The nanobody covers a largely hydrophobic surface of a bacterial acetaldehyde dehydrogenase, running from a helical patch to the exposed edge of a β-strand.

Target sequence: MSKRKVAIIGSGNIGTDLMIKILRHGQHLEMAVMVGIDPQSDGLARARRMGVATTHEGVIGLMNMPEFADIDIVFDATSAGAHVKTMPLYAKRNRIFA

Starting nanobody: QVQLVESGGGLVQAGGSLRLSCAASRRTFSIVRMAWFRQAPGKEREFVAKIILVTNRTTYGDSVKGRFTISRDNAEYLVYLQMDSLKPEDTAVYYCAAKSYRRYGSIIIFGTYWGQGTQVTVSS

Structures here are predicted, and every verdict on binding is computed from them rather than measured. Numbering is sequential along each chain. Mutations are always in the nanobody, and the residues they contact belong to the target.

At the start, CDR1 and CDR2 meet the target's Ile60, Met63, Asn64 and Phe68, while CDR3 pairs backbones with its Asp72, Val74 and Asp76. Each round modifies the parent sequence, the best design so far.

Q: Tyr104 in CDR3 has no consistent target contact. What does Y104T do?

A: It is predicted to be severely damaging, leaving no reliable binding pose. The contacts do not explain this, though the ring may support the loop's shape.

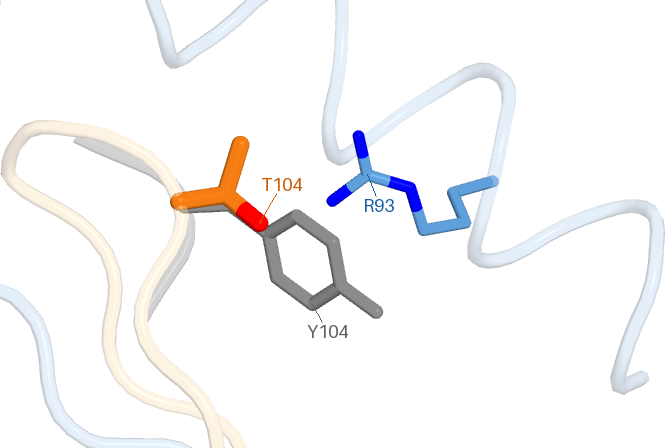
Y104T near target Arg93, with the old side chain gray, the new one orange and the target blue. Only one of the repeated predictions is pictured each time, with dashes for its possible hydrogen bonds; the description keeps to bonds found in a majority of the models.

Q: Phe110 in CDR3 rests against Phe68, Asp72 and Val74, and pairs backbones with Asp72. What about F110S?

A: Predicted affinity falls sharply, and no credible complex emerges. Serine could still make the backbone bond, so the likely loss is the ring's hydrophobic bulk.

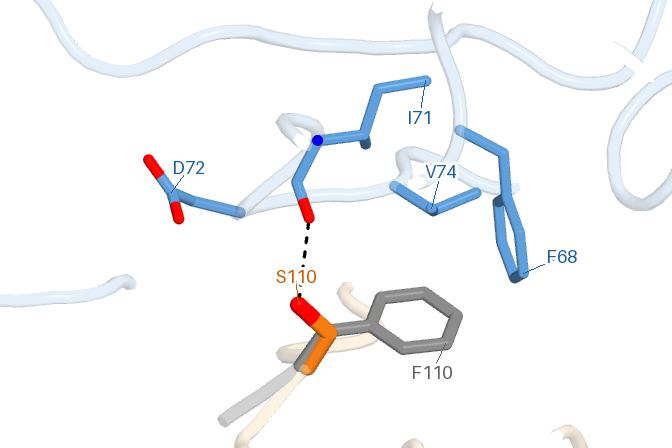
F110S with target Phe68, Ile71, Asp72 and Val74.

Q: What if S30T, V32T and K99F come together? In CDR1, Ser30 has no steady partner and Val32 touches Met63 and Phe68. CDR3's Lys99 lies against Phe68 and hydrogen-bonds to the backbone of Ala69 and Ile71.

A: The variant is predicted to bind far more weakly, with no dependable pose. Phenylalanine cannot donate lysine's hydrogen bonds, but any of the mutations could contribute.

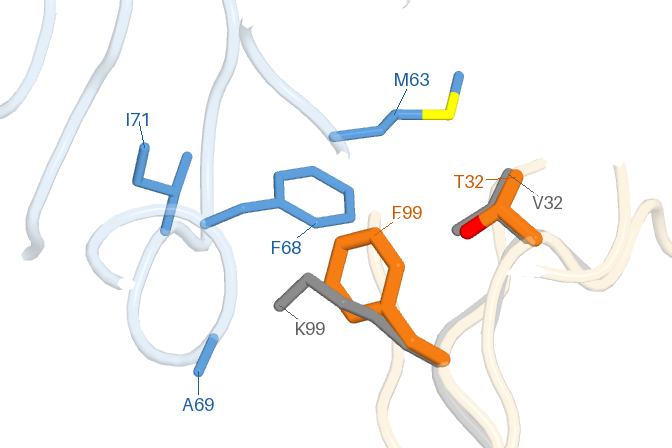
K99F and V32T with target Met63, Phe68, Ala69 and Ile71.

Q: Thr112 in CDR3 makes no lasting contact. How does T112R fare?

A: It is predicted to be advantageous and enters the parent sequence. Arginine only grazes Ala69, but the pose shifts: the nanobody's Val54 reaches Ile96, and its Tyr101 meets Phe97 and hydrogen-bonds to the Ile96 backbone. The benefit seems to lie in this repositioning.

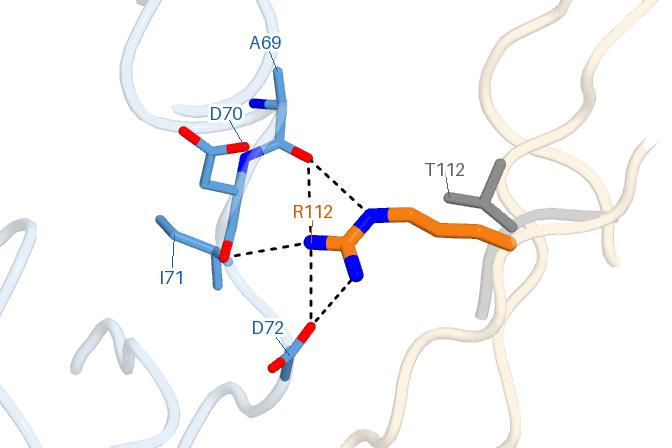
T112R beside target Ala69, Asp70, Ile71 and Asp72.

Q: Val32 and Lys99 both touch Phe68, Lys99 bonds to the backbone there and nearby, and Tyr101 holds Ile96 and Phe97. What follows from V32M, K99M and Y101S?

A: Predicted affinity drops steeply. In a shifted pose, Met32 meets Leu89, Ser101 brushes it, and Met99 scarcely reaches Ile71. Losing the backbone hydrogen bonds probably matters, as may losing the nanobody's salt bridge from Arg103 to Asp76.

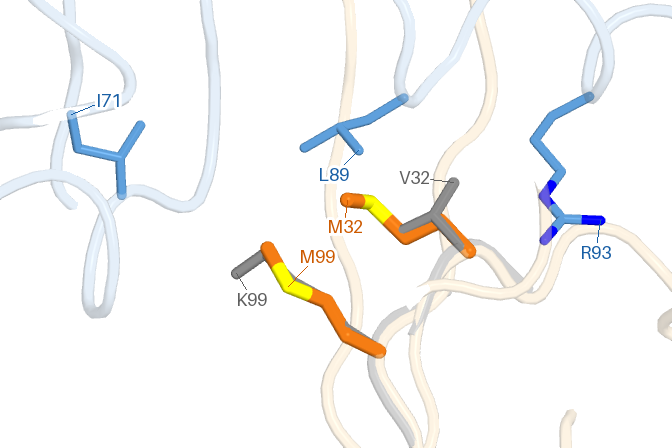
K99M and V32M with target Ile71, Leu89 and Arg93.

Q: Along CDR3, Tyr101 engages Ile96 and Phe97, Ser106 pairs with Asp76, and Ile109 leans on Ile73. What happens with Y101R, S106H and I109K?

A: Together they are predicted to be highly damaging. The pose moves, Arg101 finds no steady partner, and Lys109 only skims Asp72 and Ile73. His106 keeps the pairing and touches Met87, and the nanobody's Lys99 gains a salt bridge to Asp72, apparently too little to offset the lost hydrophobic contacts.

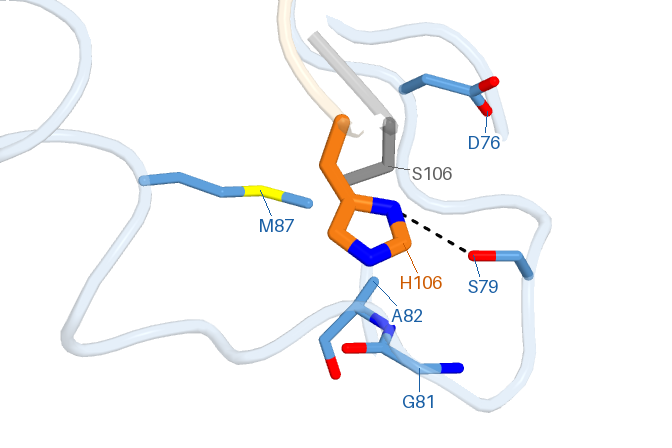
S106H with target Asp76, Ser79, Gly81, Ala82 and Met87.

Q: Val32 touches Phe68, CDR2's Arg57 touches Asn64, and Phe110 sits among Phe68, Ile71, Asp72, Val74 and Phe97. How do V32T, R57K and F110L compare?

A: This design is predicted to bind much more weakly. As the pose shifts, Thr32 moves to Phe97, Lys57 loses Asn64, and Leu110 retains only Phe68 and Asp72. Leucine may underfill the ring's space, though its effect is not isolated.

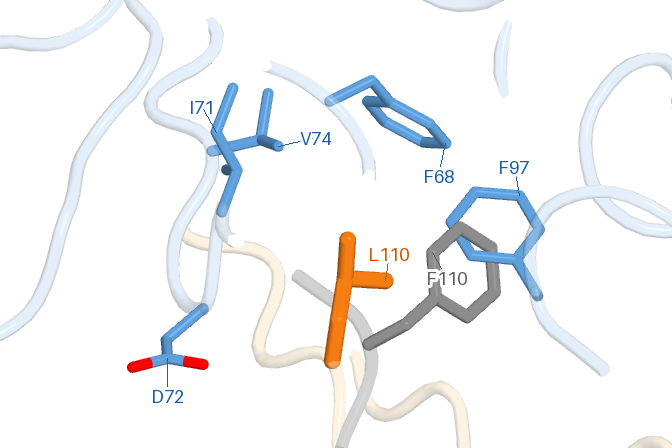
F110L with target Phe68, Ile71, Asp72, Val74 and Phe97.

Q: CDR1's Arg33 and CDR3's Arg112 both graze Ala69, while Ser100 has no regular contact. What comes of R33D, S100A and R112T?

A: Predicted affinity rises, and this becomes the parent sequence, with threonine restored at 112. Asp33 brushes Phe68, while Ala100 and Thr112 make no steady contact. Elsewhere in the nanobody, Arg57 gains a hydrogen bond to Asn64, Tyr101 gains one to the Ala98 backbone, and Arg103 reaches Ala98. Removing two arginines might suit the positively charged Lys99 and Arg103, or simply let the loops settle, but no single mutation can be credited.

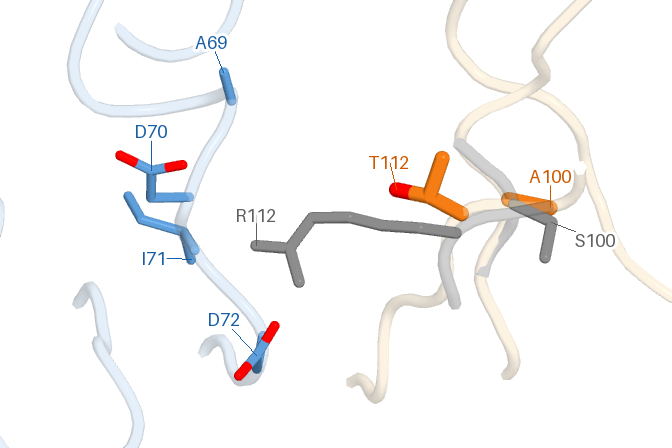
R112T and S100A near target Ala69, Asp70, Ile71 and Asp72.

Q: Arg103 in CDR3 forms a salt bridge with Asp76 and touches Ala98. What does R103I bring?

A: A large fall in predicted affinity. Ile103 finds Val84 and Tyr90 in a shifted pose, and the nanobody's Tyr101 loses its hydrogen bonds. The charge pair likely holds the loop in a way hydrophobic contact cannot.

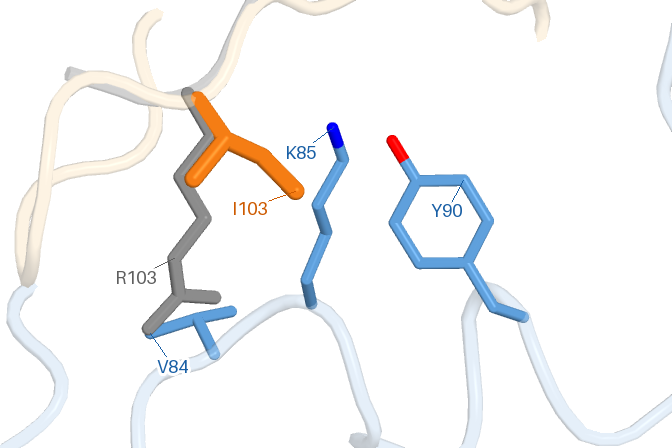
R103I with target Val84, Lys85 and Tyr90.

Q: Tyr101 bonds to the Ile96 and Ala98 backbone, Ile109 touches Ile73, and Phe110 lies between Phe68, Val74 and Phe97. What about Y101F, I109E and F110I?

A: The set is predicted to be very damaging, and no trustworthy pose is found. Plausible causes include the missing hydroxyl, a charge beside Ile73 and the lost ring at 110.

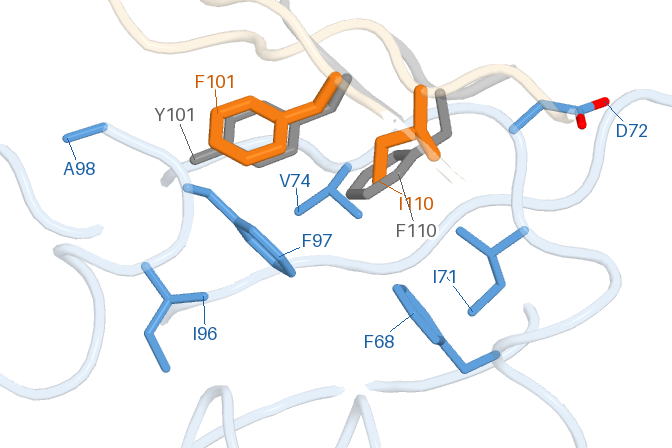
F110I and Y101F with target Phe68, Val74, Ile96, Phe97 and Ala98.

Q: Lys99 bonds to the backbone of Phe68, Ala69 and Ile71, while Ser106 and Phe110 pair with Asp76 and Asp72. Where do K99L, S106Y and F110Y lead?

A: Predicted affinity falls a long way, and the nanobody docks differently. Leu99 has no steady partner, Tyr106 meets Ile14, and Tyr110 pairs with Val74 and touches Val84 and Lys85. The original strand alignment appears to be lost.

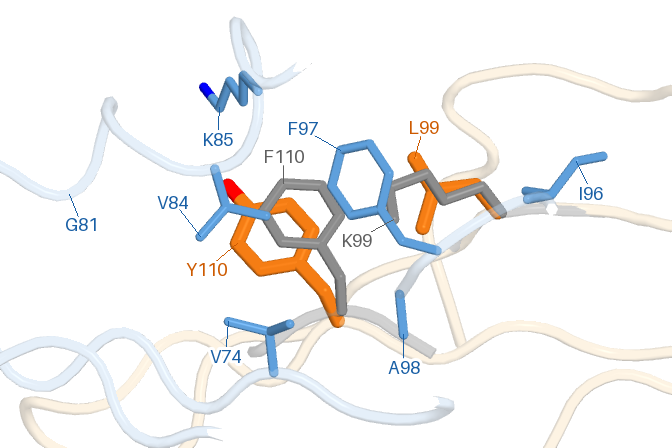
F110Y and K99L with target Val74, Val84, Lys85 and Phe97.

Q: Tyr101 engages Ile96 through Ala98, Ser106 pairs with Asp76, and CDR3's Ile107 rests on Phe75. How do Y101K, S106T and I107L perform?

A: The nanobody is predicted to bind far more weakly. Thr106 keeps the pairing and touches Gly81 and Ala82, and Leu107 adds Tyr90 and Ile96, but Lys101 makes no steady contact. Losing the tyrosine is a plausible, unproven cause.

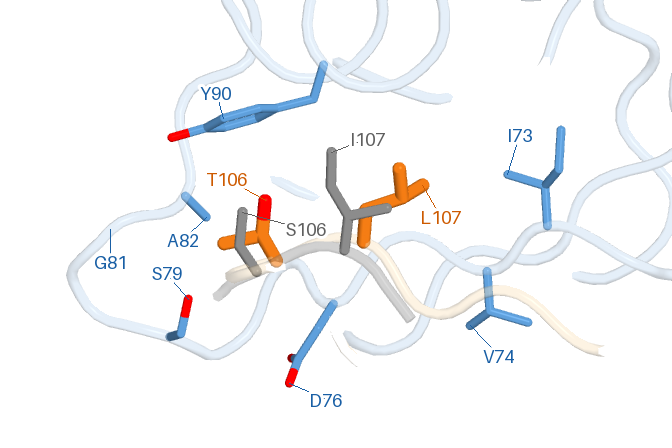
S106T and I107L with target Val74, Asp76, Gly81, Ala82 and Tyr90.

Q: Asp33 makes only glancing contact with Phe68. What is the effect of D33W?

A: It is predicted to be strongly damaging. Trp33 gains no steady partner and the pose shifts, pulling the nanobody's Ile52 and Val54 off Met63 and its Val32 off Phe97. The bulky ring may disturb the neighboring loops.

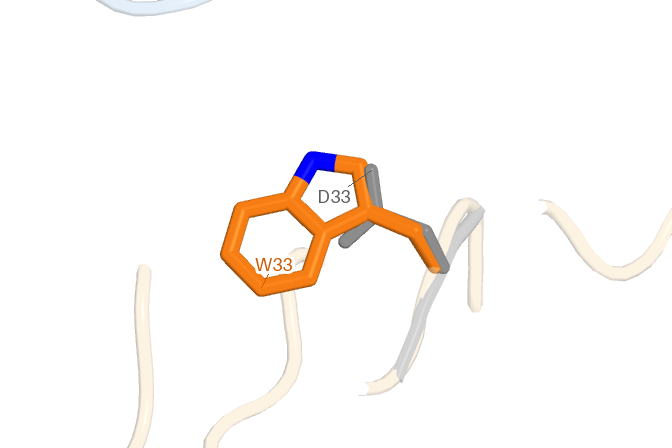
D33W, with no target residue close enough to be drawn.

Q: Val32 nestles against Met63, Phe68 and Phe97. What does V32T do alone?

A: Predicted affinity falls, though less steeply than in the earlier combinations containing it. Thr32 keeps Met63 and Phe68 but loses Phe97, and the shifted pose costs the nanobody's Thr55 its contact with Ile60. The two side chains are similar in shape, so the hydroxyl probably suits this nonpolar patch poorly.

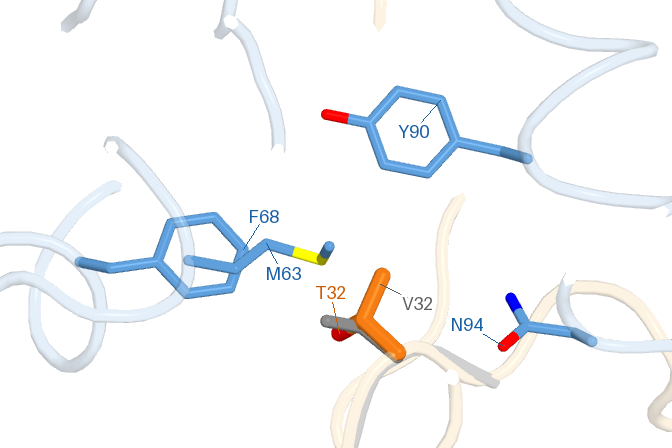
V32T with target Met63, Phe68, Tyr90 and Asn94.

Q: Lys99 and Tyr101 hydrogen-bond to the target's backbone, and Phe110 contacts Phe68, Val74 and Phe97. What results from K99L, Y101S and F110I?

A: Predicted binding is much weaker, with no convincing pose. Removing an amine and two aromatic rings probably strips several anchors at once.

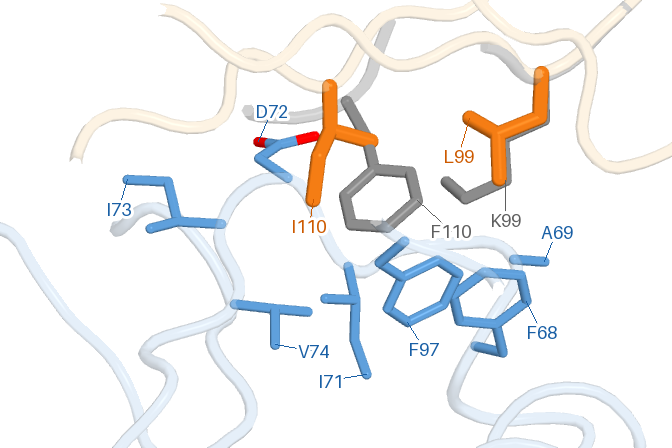
F110I and K99L with target Phe68, Ala69, Ile71, Val74 and Phe97.

Q: Lys99 lies along Phe68 and bonds to the backbone of Phe68, Ala69 and Ile71. How does K99M fare alone?

A: It is predicted to be severely damaging, and the model cannot place the nanobody with confidence. Methionine has similar reach but no charged amine to offer backbone carbonyls. That loss would also fit the phenylalanine and leucine variants.

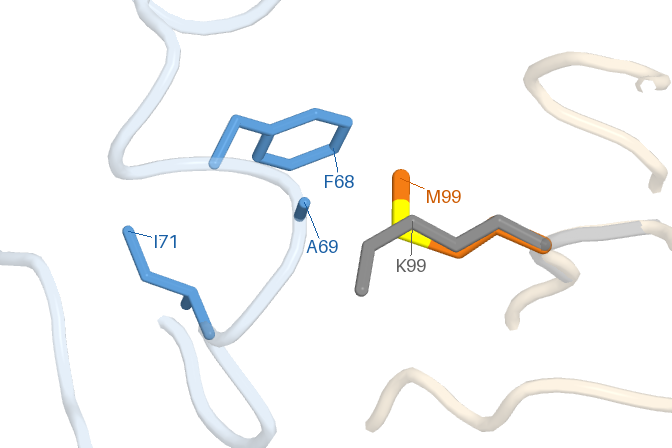
K99M with target Phe68, Ala69 and Ile71.

The best design comes from round eight and differs from the start only by R33D and S100A. It is predicted to bind far more tightly, with a confidently modelled interface.

Final nanobody: QVQLVESGGGLVQAGGSLRLSCAASRRTFSIVDMAWFRQAPGKEREFVAKIILVTNRTTYGDSVKGRFTISRDNAEYLVYLQMDSLKPEDTAVYYCAAKAYRRYGSIIIFGTYWGQGTQVTVSS

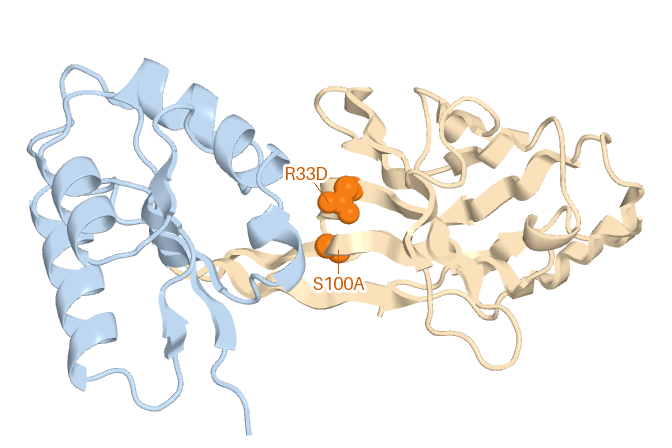
The final complex, with the target pale blue, the nanobody pale orange and side chains that differ from the start as orange spheres.

For this target, the predictions favor a CDR3 that pairs backbones with the strand edge through nanobody positions 106, 108 and 110, with isoleucines at 107 to 109 covering the target's Ile73 to Phe75. Single mutations support lysine at 99 for backbone hydrogen bonds, arginine at 103 for Asp76, phenylalanine at 110 for the hydrophobic cluster, and nonpolar valine at 32. Tyrosine at 104 is also favored, despite lacking a steady contact. Tyrosine at 101, reaching Ile96 through Ala98, and arginine at 57, bonding to Asn64, appear useful but were changed only in combinations.

The predictions argue against hydrophobic replacements for Lys99 or Arg103, a small polar residue at 110 and tryptophan at 33. They favor gentler adjustments at the interface's margins that leave its anchors intact.